Editing a nanobody against a DUF424 family protein

The target is a DUF424 family protein from a Euryarchaeota archaeon.

Target sequence: MIIRIFKRGKEIVLAACDWDLLGKTLRSGEIKLHVSKKFYGEEPGDREALVAGLRSCTTANLVGERVVRIAVDAGFIDEGGIIVIEGVPHAQLFKMI

Starting nanobody, numbered sequentially: QVQLVESGGGLVQAGGSLRLSCAASRRVTGSWSFAWFRQAPGKEREFVAKIYPFGIMETYGDSVKGRFTISRDNAEYLVYLQMDSLKPEDTAVYYCAAASRGSYSVRAESFDYWGQGTQVTVSS

Predicted complex (target, then binder):
């Protein structure tokens, strides 16, 4: 998995993707999703790093089966809030500030 | 406290191009989503394009796909709509809209803040 945590103003942003998606653009109908190195970074991380990031972030952008499954299993993402783009799940998390 | 101001509208001949800009107040962050809507006289407001947080995802209305491109410059609090291959049926008032909370919805009701609109007129 690729994991990046950064601050943007008052927000703590978690960006995570499956490693094989990095640098790709995914398409489904009228939707385009950019799995950009600029946003997701290139730093590898494990399940524990992802869960720690999910706990500490104010917002998250998650792409990939492994990343999204971990977030669902850890109780951060409801399955009804997942969309699928080119067979790849994407999820967003927004915490109350 | 959130203000959206559109600019770049005008008169253009069919086949031409225009670029619309939406300037957002500094309280808007990269985690906000933006959309363009348009309304022609006597018609309902139509979804044109949406750009998601951090510019990682965008979607388009069927009538503009392949001709219009939405983009954002988070450092300058700007959102753009590049309109190419313009047709007379693109004539409308174009509105910038914003939402601070995540959603995959493109319905107008999912957007909390709206600009005043800018007129685009495409002559044949």

All structures and binding effects described here are computed predictions, not measurements.

1. With T59V and G102A, the binder is expected to bind about as tightly, so the starting design remains the running best. In CDR2, V59 still rests on target I31 but lacks the hydroxyl that bonded to the backbone of target E30. In CDR3, A102 gains contact with target Q92. The hydrogen bond may be dispensable, or the changes may cancel.

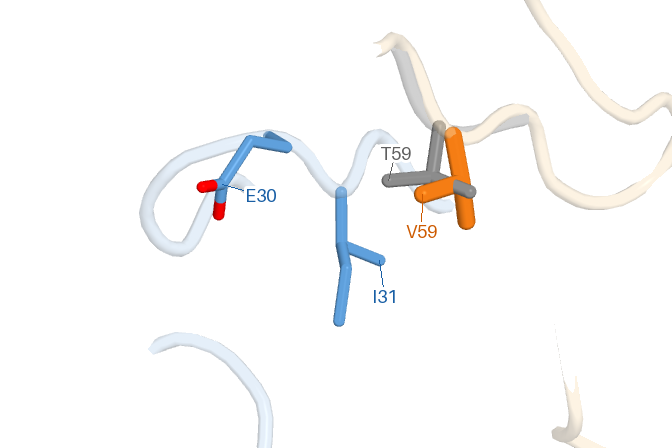
T59V beside target E30 and I31, with the old side chain gray, the new one orange and target residues blue. Only one of the repeated predictions is pictured each time, with dashes for its possible hydrogen bonds; the description keeps to bonds found in a majority of the models.

2. Given S31F, E58G, R101I and Y104A, the variant is expected to fall far short of the running best. It cannot be placed reliably, so its contacts are unknown. The replaced S31, E58 and Y104 hydrogen-bond to target E11, H34 and H90, respectively, which none of the new side chains can do.

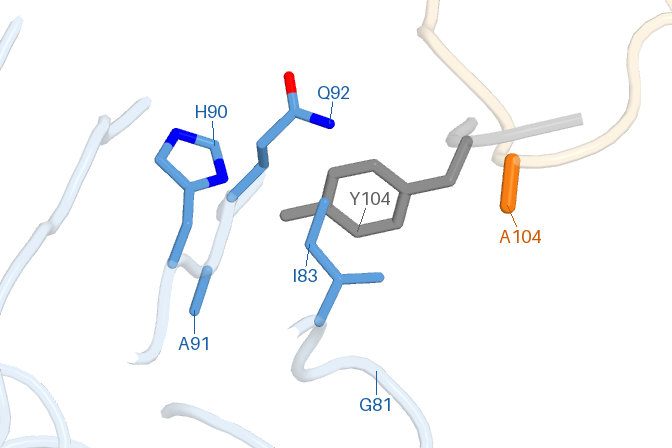
Y104A, overlaid on the earlier design's pose, near target I83, H90 and Q92.

3. It seems from the prediction that Y52W, F54L, I56N and R101S together are highly unfavorable to binding. No dependable pose emerges. In the running best, F54 and I56 cover a largely nonpolar patch including target V13, L33 and F39, which a smaller leucine and a polar asparagine may fit poorly.

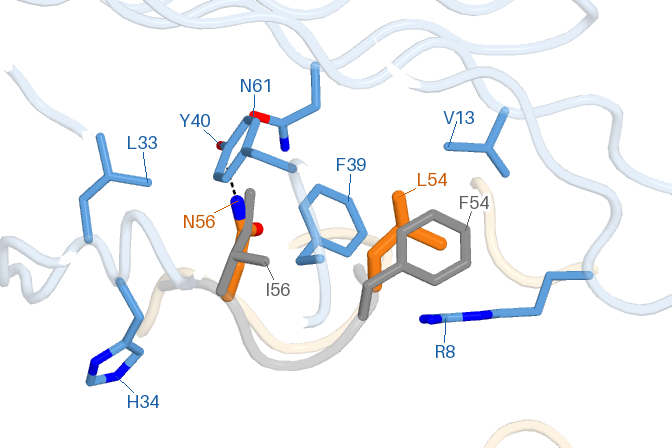
I56N and F54L near target V13, L33 and F39.

4. Assessed with S31M, I56T, G102R and S103Y, the binder is predicted to greatly underperform the running best. T56 keeps the backbone bond to target H34 and contact with target F39, but leaves target L33 and N61. Binder Y104 also loses its hold on target H90. These losses may outweigh the new packing of M31 against target E11, T59 and F94.

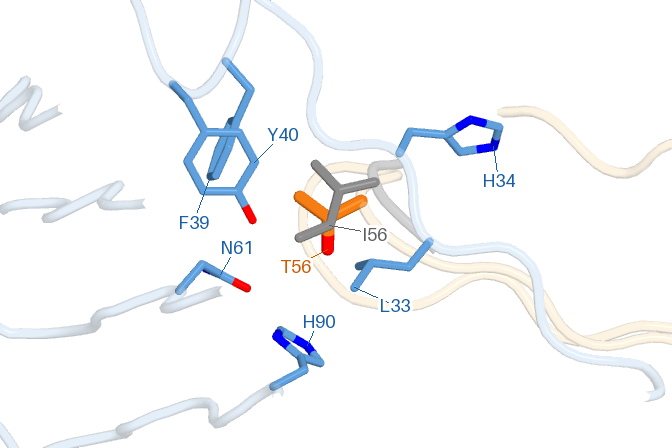
I56T near target L33, H34 and F39.

5. In the modelled complex, P53A with S103G is an affinity-enhancing change, and both edits are carried forward. A53 gives up proline's packing against target F94, and G103 only grazes the target. Their neighbors gain: F54 trades target R8 for target T59, and the G102 backbone bonds to target Q92. Greater flexibility may let the loops settle, though neither edit can be credited alone.

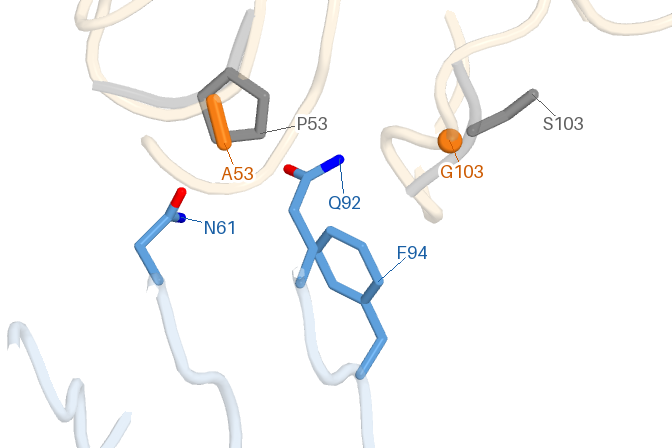
P53A and S103G near target N61, Q92 and F94.

6. This binder carrying F54M and Y104L is predicted to bind far more weakly than the running best. Its placement is uncertain. Both edits remove aromatic rings, one from target V13 and F39, the other from target I83 and H90, and leucine cannot replace tyrosine's hydrogen bonds.

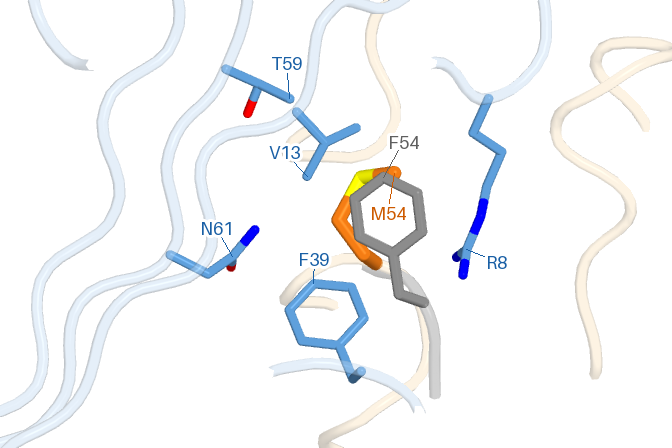
F54M near target V13, F39 and T59.

7. With R101M and Y104N, the binder is expected to bind much less tightly. M101 gains packing against target M96, but N104 retains only target I83, losing the packing and hydrogen bonds at target H90 and Q92. Asparagine is polar but probably too short to stand in for tyrosine.

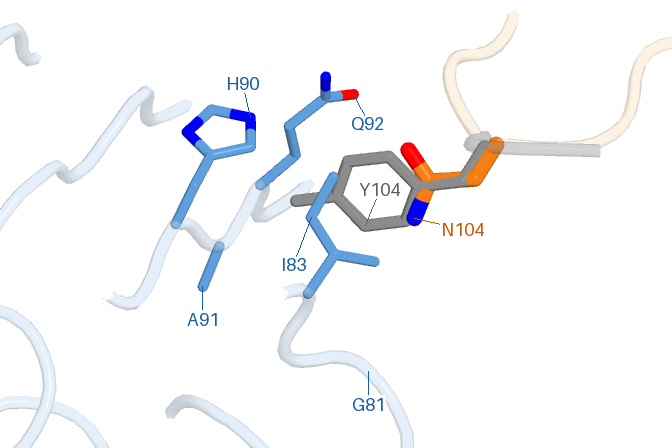
Y104N near target I83, H90 and Q92.

8. Given I56V, the variant is expected to surpass the running best, and it takes that place. Valine keeps the backbone bond to target H34 and still lies against target L33 and F39, though no longer N61. Framework K65 gains packing with target E30. The smaller branched side chain may fit more easily, but the contacts do not clearly explain the gain.

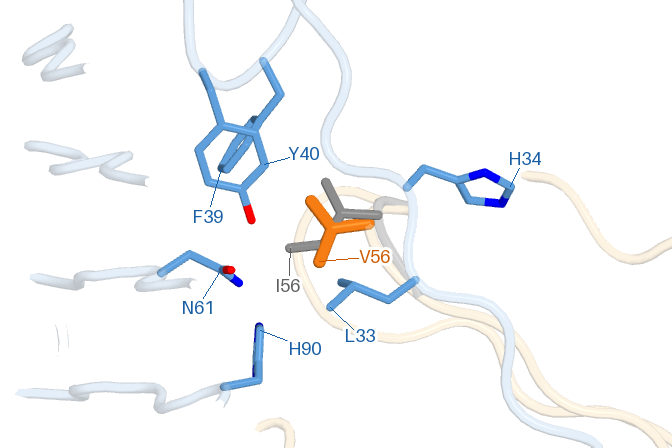
I56V near target L33, F39 and N61.

9. Placed in the running best, V56M is predicted to be unfavorable to binding. Methionine preserves the backbone bond but exchanges target L33 and F39 for the more polar N61 and H90. This single edit suggests that shape matters here as well as hydrophobicity.

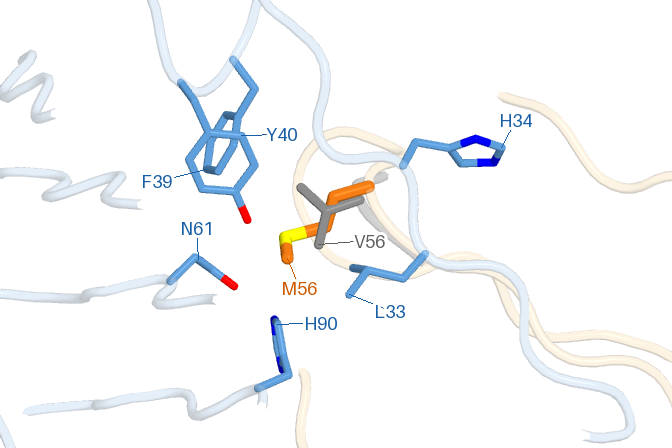
V56M near target L33, F39, N61 and H90.

10. Assessed with E58D, T59N, G102D and Y104M, the binder falls far behind the running best in predicted binding. D58 keeps the hydrogen bonds to target K32 and H34. However, N59, D102 and M104 lose those to target E30, Q92 and H90, respectively, leaving only packing. The combined loss is a plausible cause.

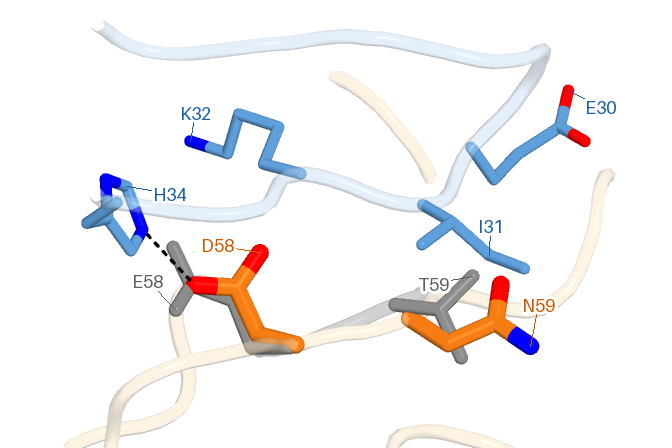
E58D and T59N beside target E30, I31, K32 and H34.

11. The combination of G55Q, M57F, E58Y and Y104F is computed to reduce affinity sharply, and it yields no trustworthy pose. Larger side chains may crowd CDR2 where it runs along the target strand from I31 to H34. F104 also lacks the hydroxyl that bonds to target H90. These effects cannot be separated.

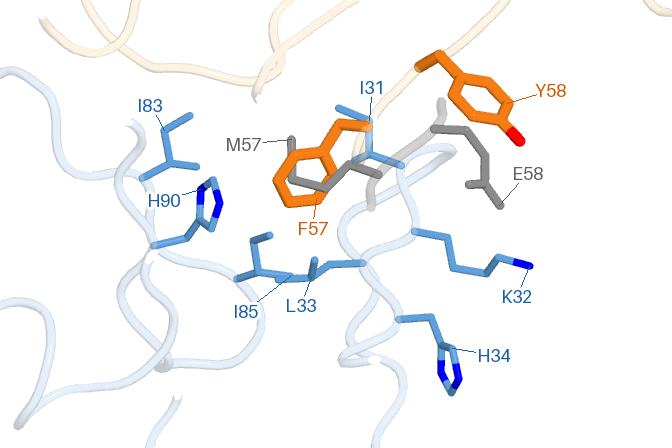
M57F and E58Y near target I31, L33, H34 and I83.

12. This binder carrying T29S, T59R, A99V and R107A is predicted to outperform the running best, and all four edits are kept. R59 replaces a hydrogen bond to the backbone of target E30 with packing against that residue, while retaining target I31. Its positive charge may suit the acidic neighbor, although binder K65 loses its salt bridge there. S29 loses the bond to target E11, while binder S31 gains packing on it. Binder V56 shifts from target L33 to Y40 and N61. V99 and A107 make no lasting target contact, and the source of the gain remains unresolved.

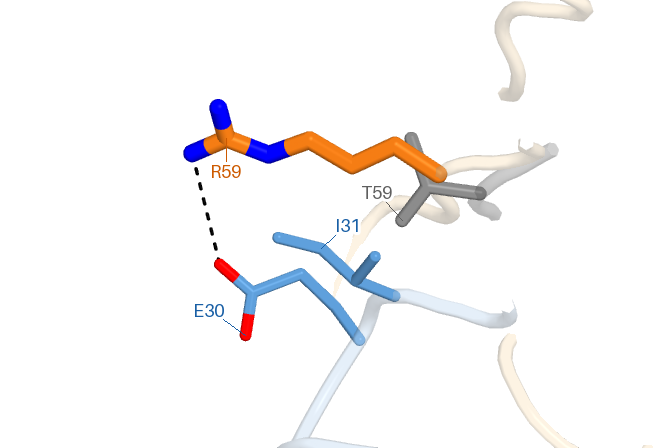
T59R beside target E30 and I31.

13. With R59P, the binder is expected to bind far less tightly. Proline scarcely reaches target E30 and I31, where arginine lay. Its rigid ring may also strain a segment whose flanking residues, binder E58 and Y60, pair with the target backbone.

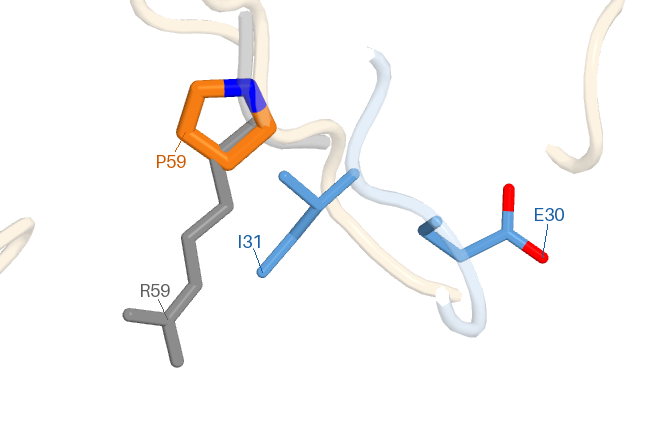
R59P beside target E30 and I31.

14. Given G102Y and G103Y, the variant is expected to fall far short of the running best. Y102 lies against target Q92 and F94 but loses the backbone bond to Q92, and Y103 finds no stable partner. Binder S31 and V56 lose packing too. Two bulky rings probably disturb a loop shape that the glycines allow.

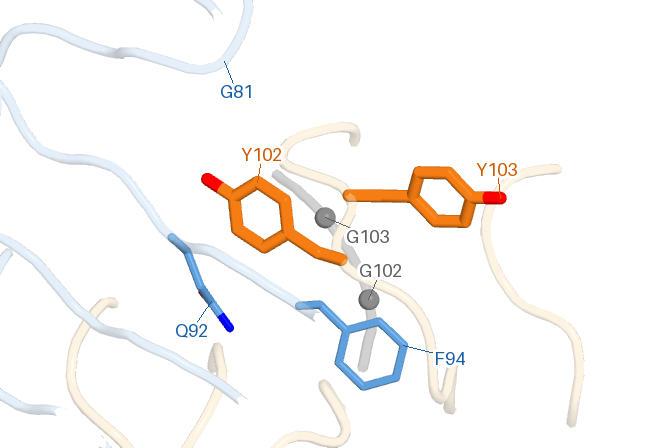
G102Y and G103Y near target G81, Q92 and F94.

15. It seems from the model that S31L, F54Y, G102D and Y104R together are unfavorable to binding. L31 and D102 lose hydrogen bonds to target E11 and Q92, respectively. Y54 keeps target F39 and reaches F6, but leaves target R8, V13 and T59. R104 retains target I83 and bonds to the backbones of target G81 and H90, so a long hydrogen-bond donor may partly imitate tyrosine.

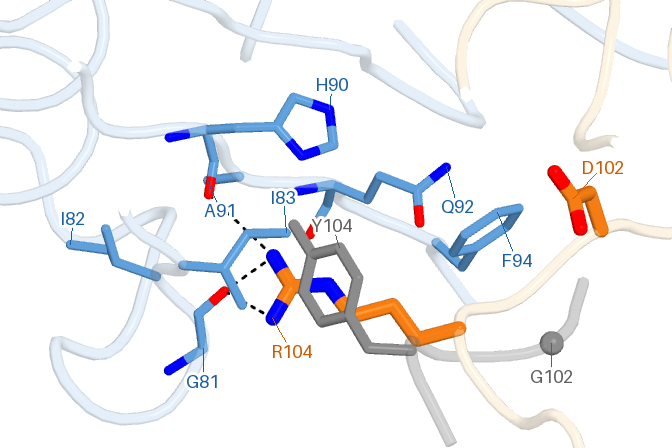
Y104R and G102D near target G81, I83, H90, Q92 and F94.

16. In the modelled complex, F54T, R101E, G102L and G103S make a strongly affinity-reducing change. In the running best, R101 forms a salt bridge with target E11, bonds to the backbones of target T58 and K95, and rests on target F94 and I97. E101 keeps none of this, perhaps repelled by target E11. T54 bonds to target N61 but leaves target R8, V13 and T59. L102 trades the backbone bond to target Q92 for packing, and S103 makes no lasting contact.

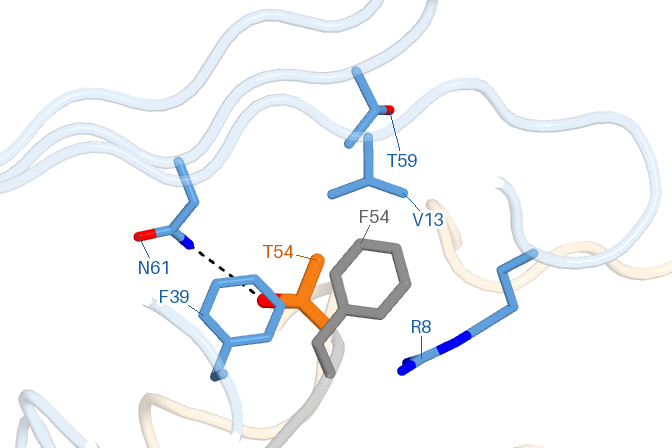
F54T near target R8, V13, F39, T59 and N61.

The overall best is variant 12, which carries T29S, P53A, I56V, T59R, A99V, S103G and R107A. It is predicted to bind far better than the starting design, with a confidently modelled interface.

Final sequence: QVQLVESGGGLVQAGGSLRLSCAASRRVSGSWSFAWFRQAPGKEREFVAKIYAFGVMERYGDSVKGRFTISRDNAEYLVYLQMDSLKPEDTAVYYCAAVSRGGYSVAAESFDYWGQGTQVTVSS

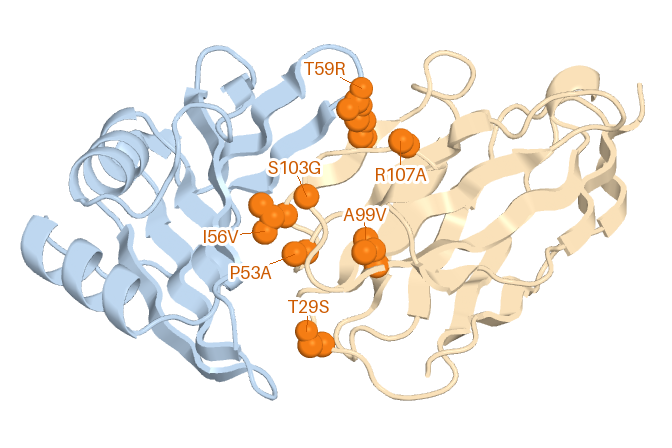
The final complex, with the target pale blue, the binder pale orange and side chains that differ from the start as orange spheres.

The predictions favor a binder that lays CDR2 along the target, with the backbones of binder positions 56, 58 and 60 bonded to target H34, K32 and E30. Single edits support a compact nonpolar residue at 56, with valine ahead of isoleucine and methionine. They also argue against proline at 59, where threonine, valine and arginine all appear workable.

Evidence elsewhere comes from combined edits and is less direct. It favors aromatic F54 against target V13 and F39, small polar S31 and positive R101 near target E11, and Y104 for both packing and hydrogen bonding around target I83, H90 and Q92. Small residues appear best at binder positions 102 and 103. The predictions discourage bulk at those two positions, polar residues at 56, negative charge at 101, and replacement of F54 or Y104.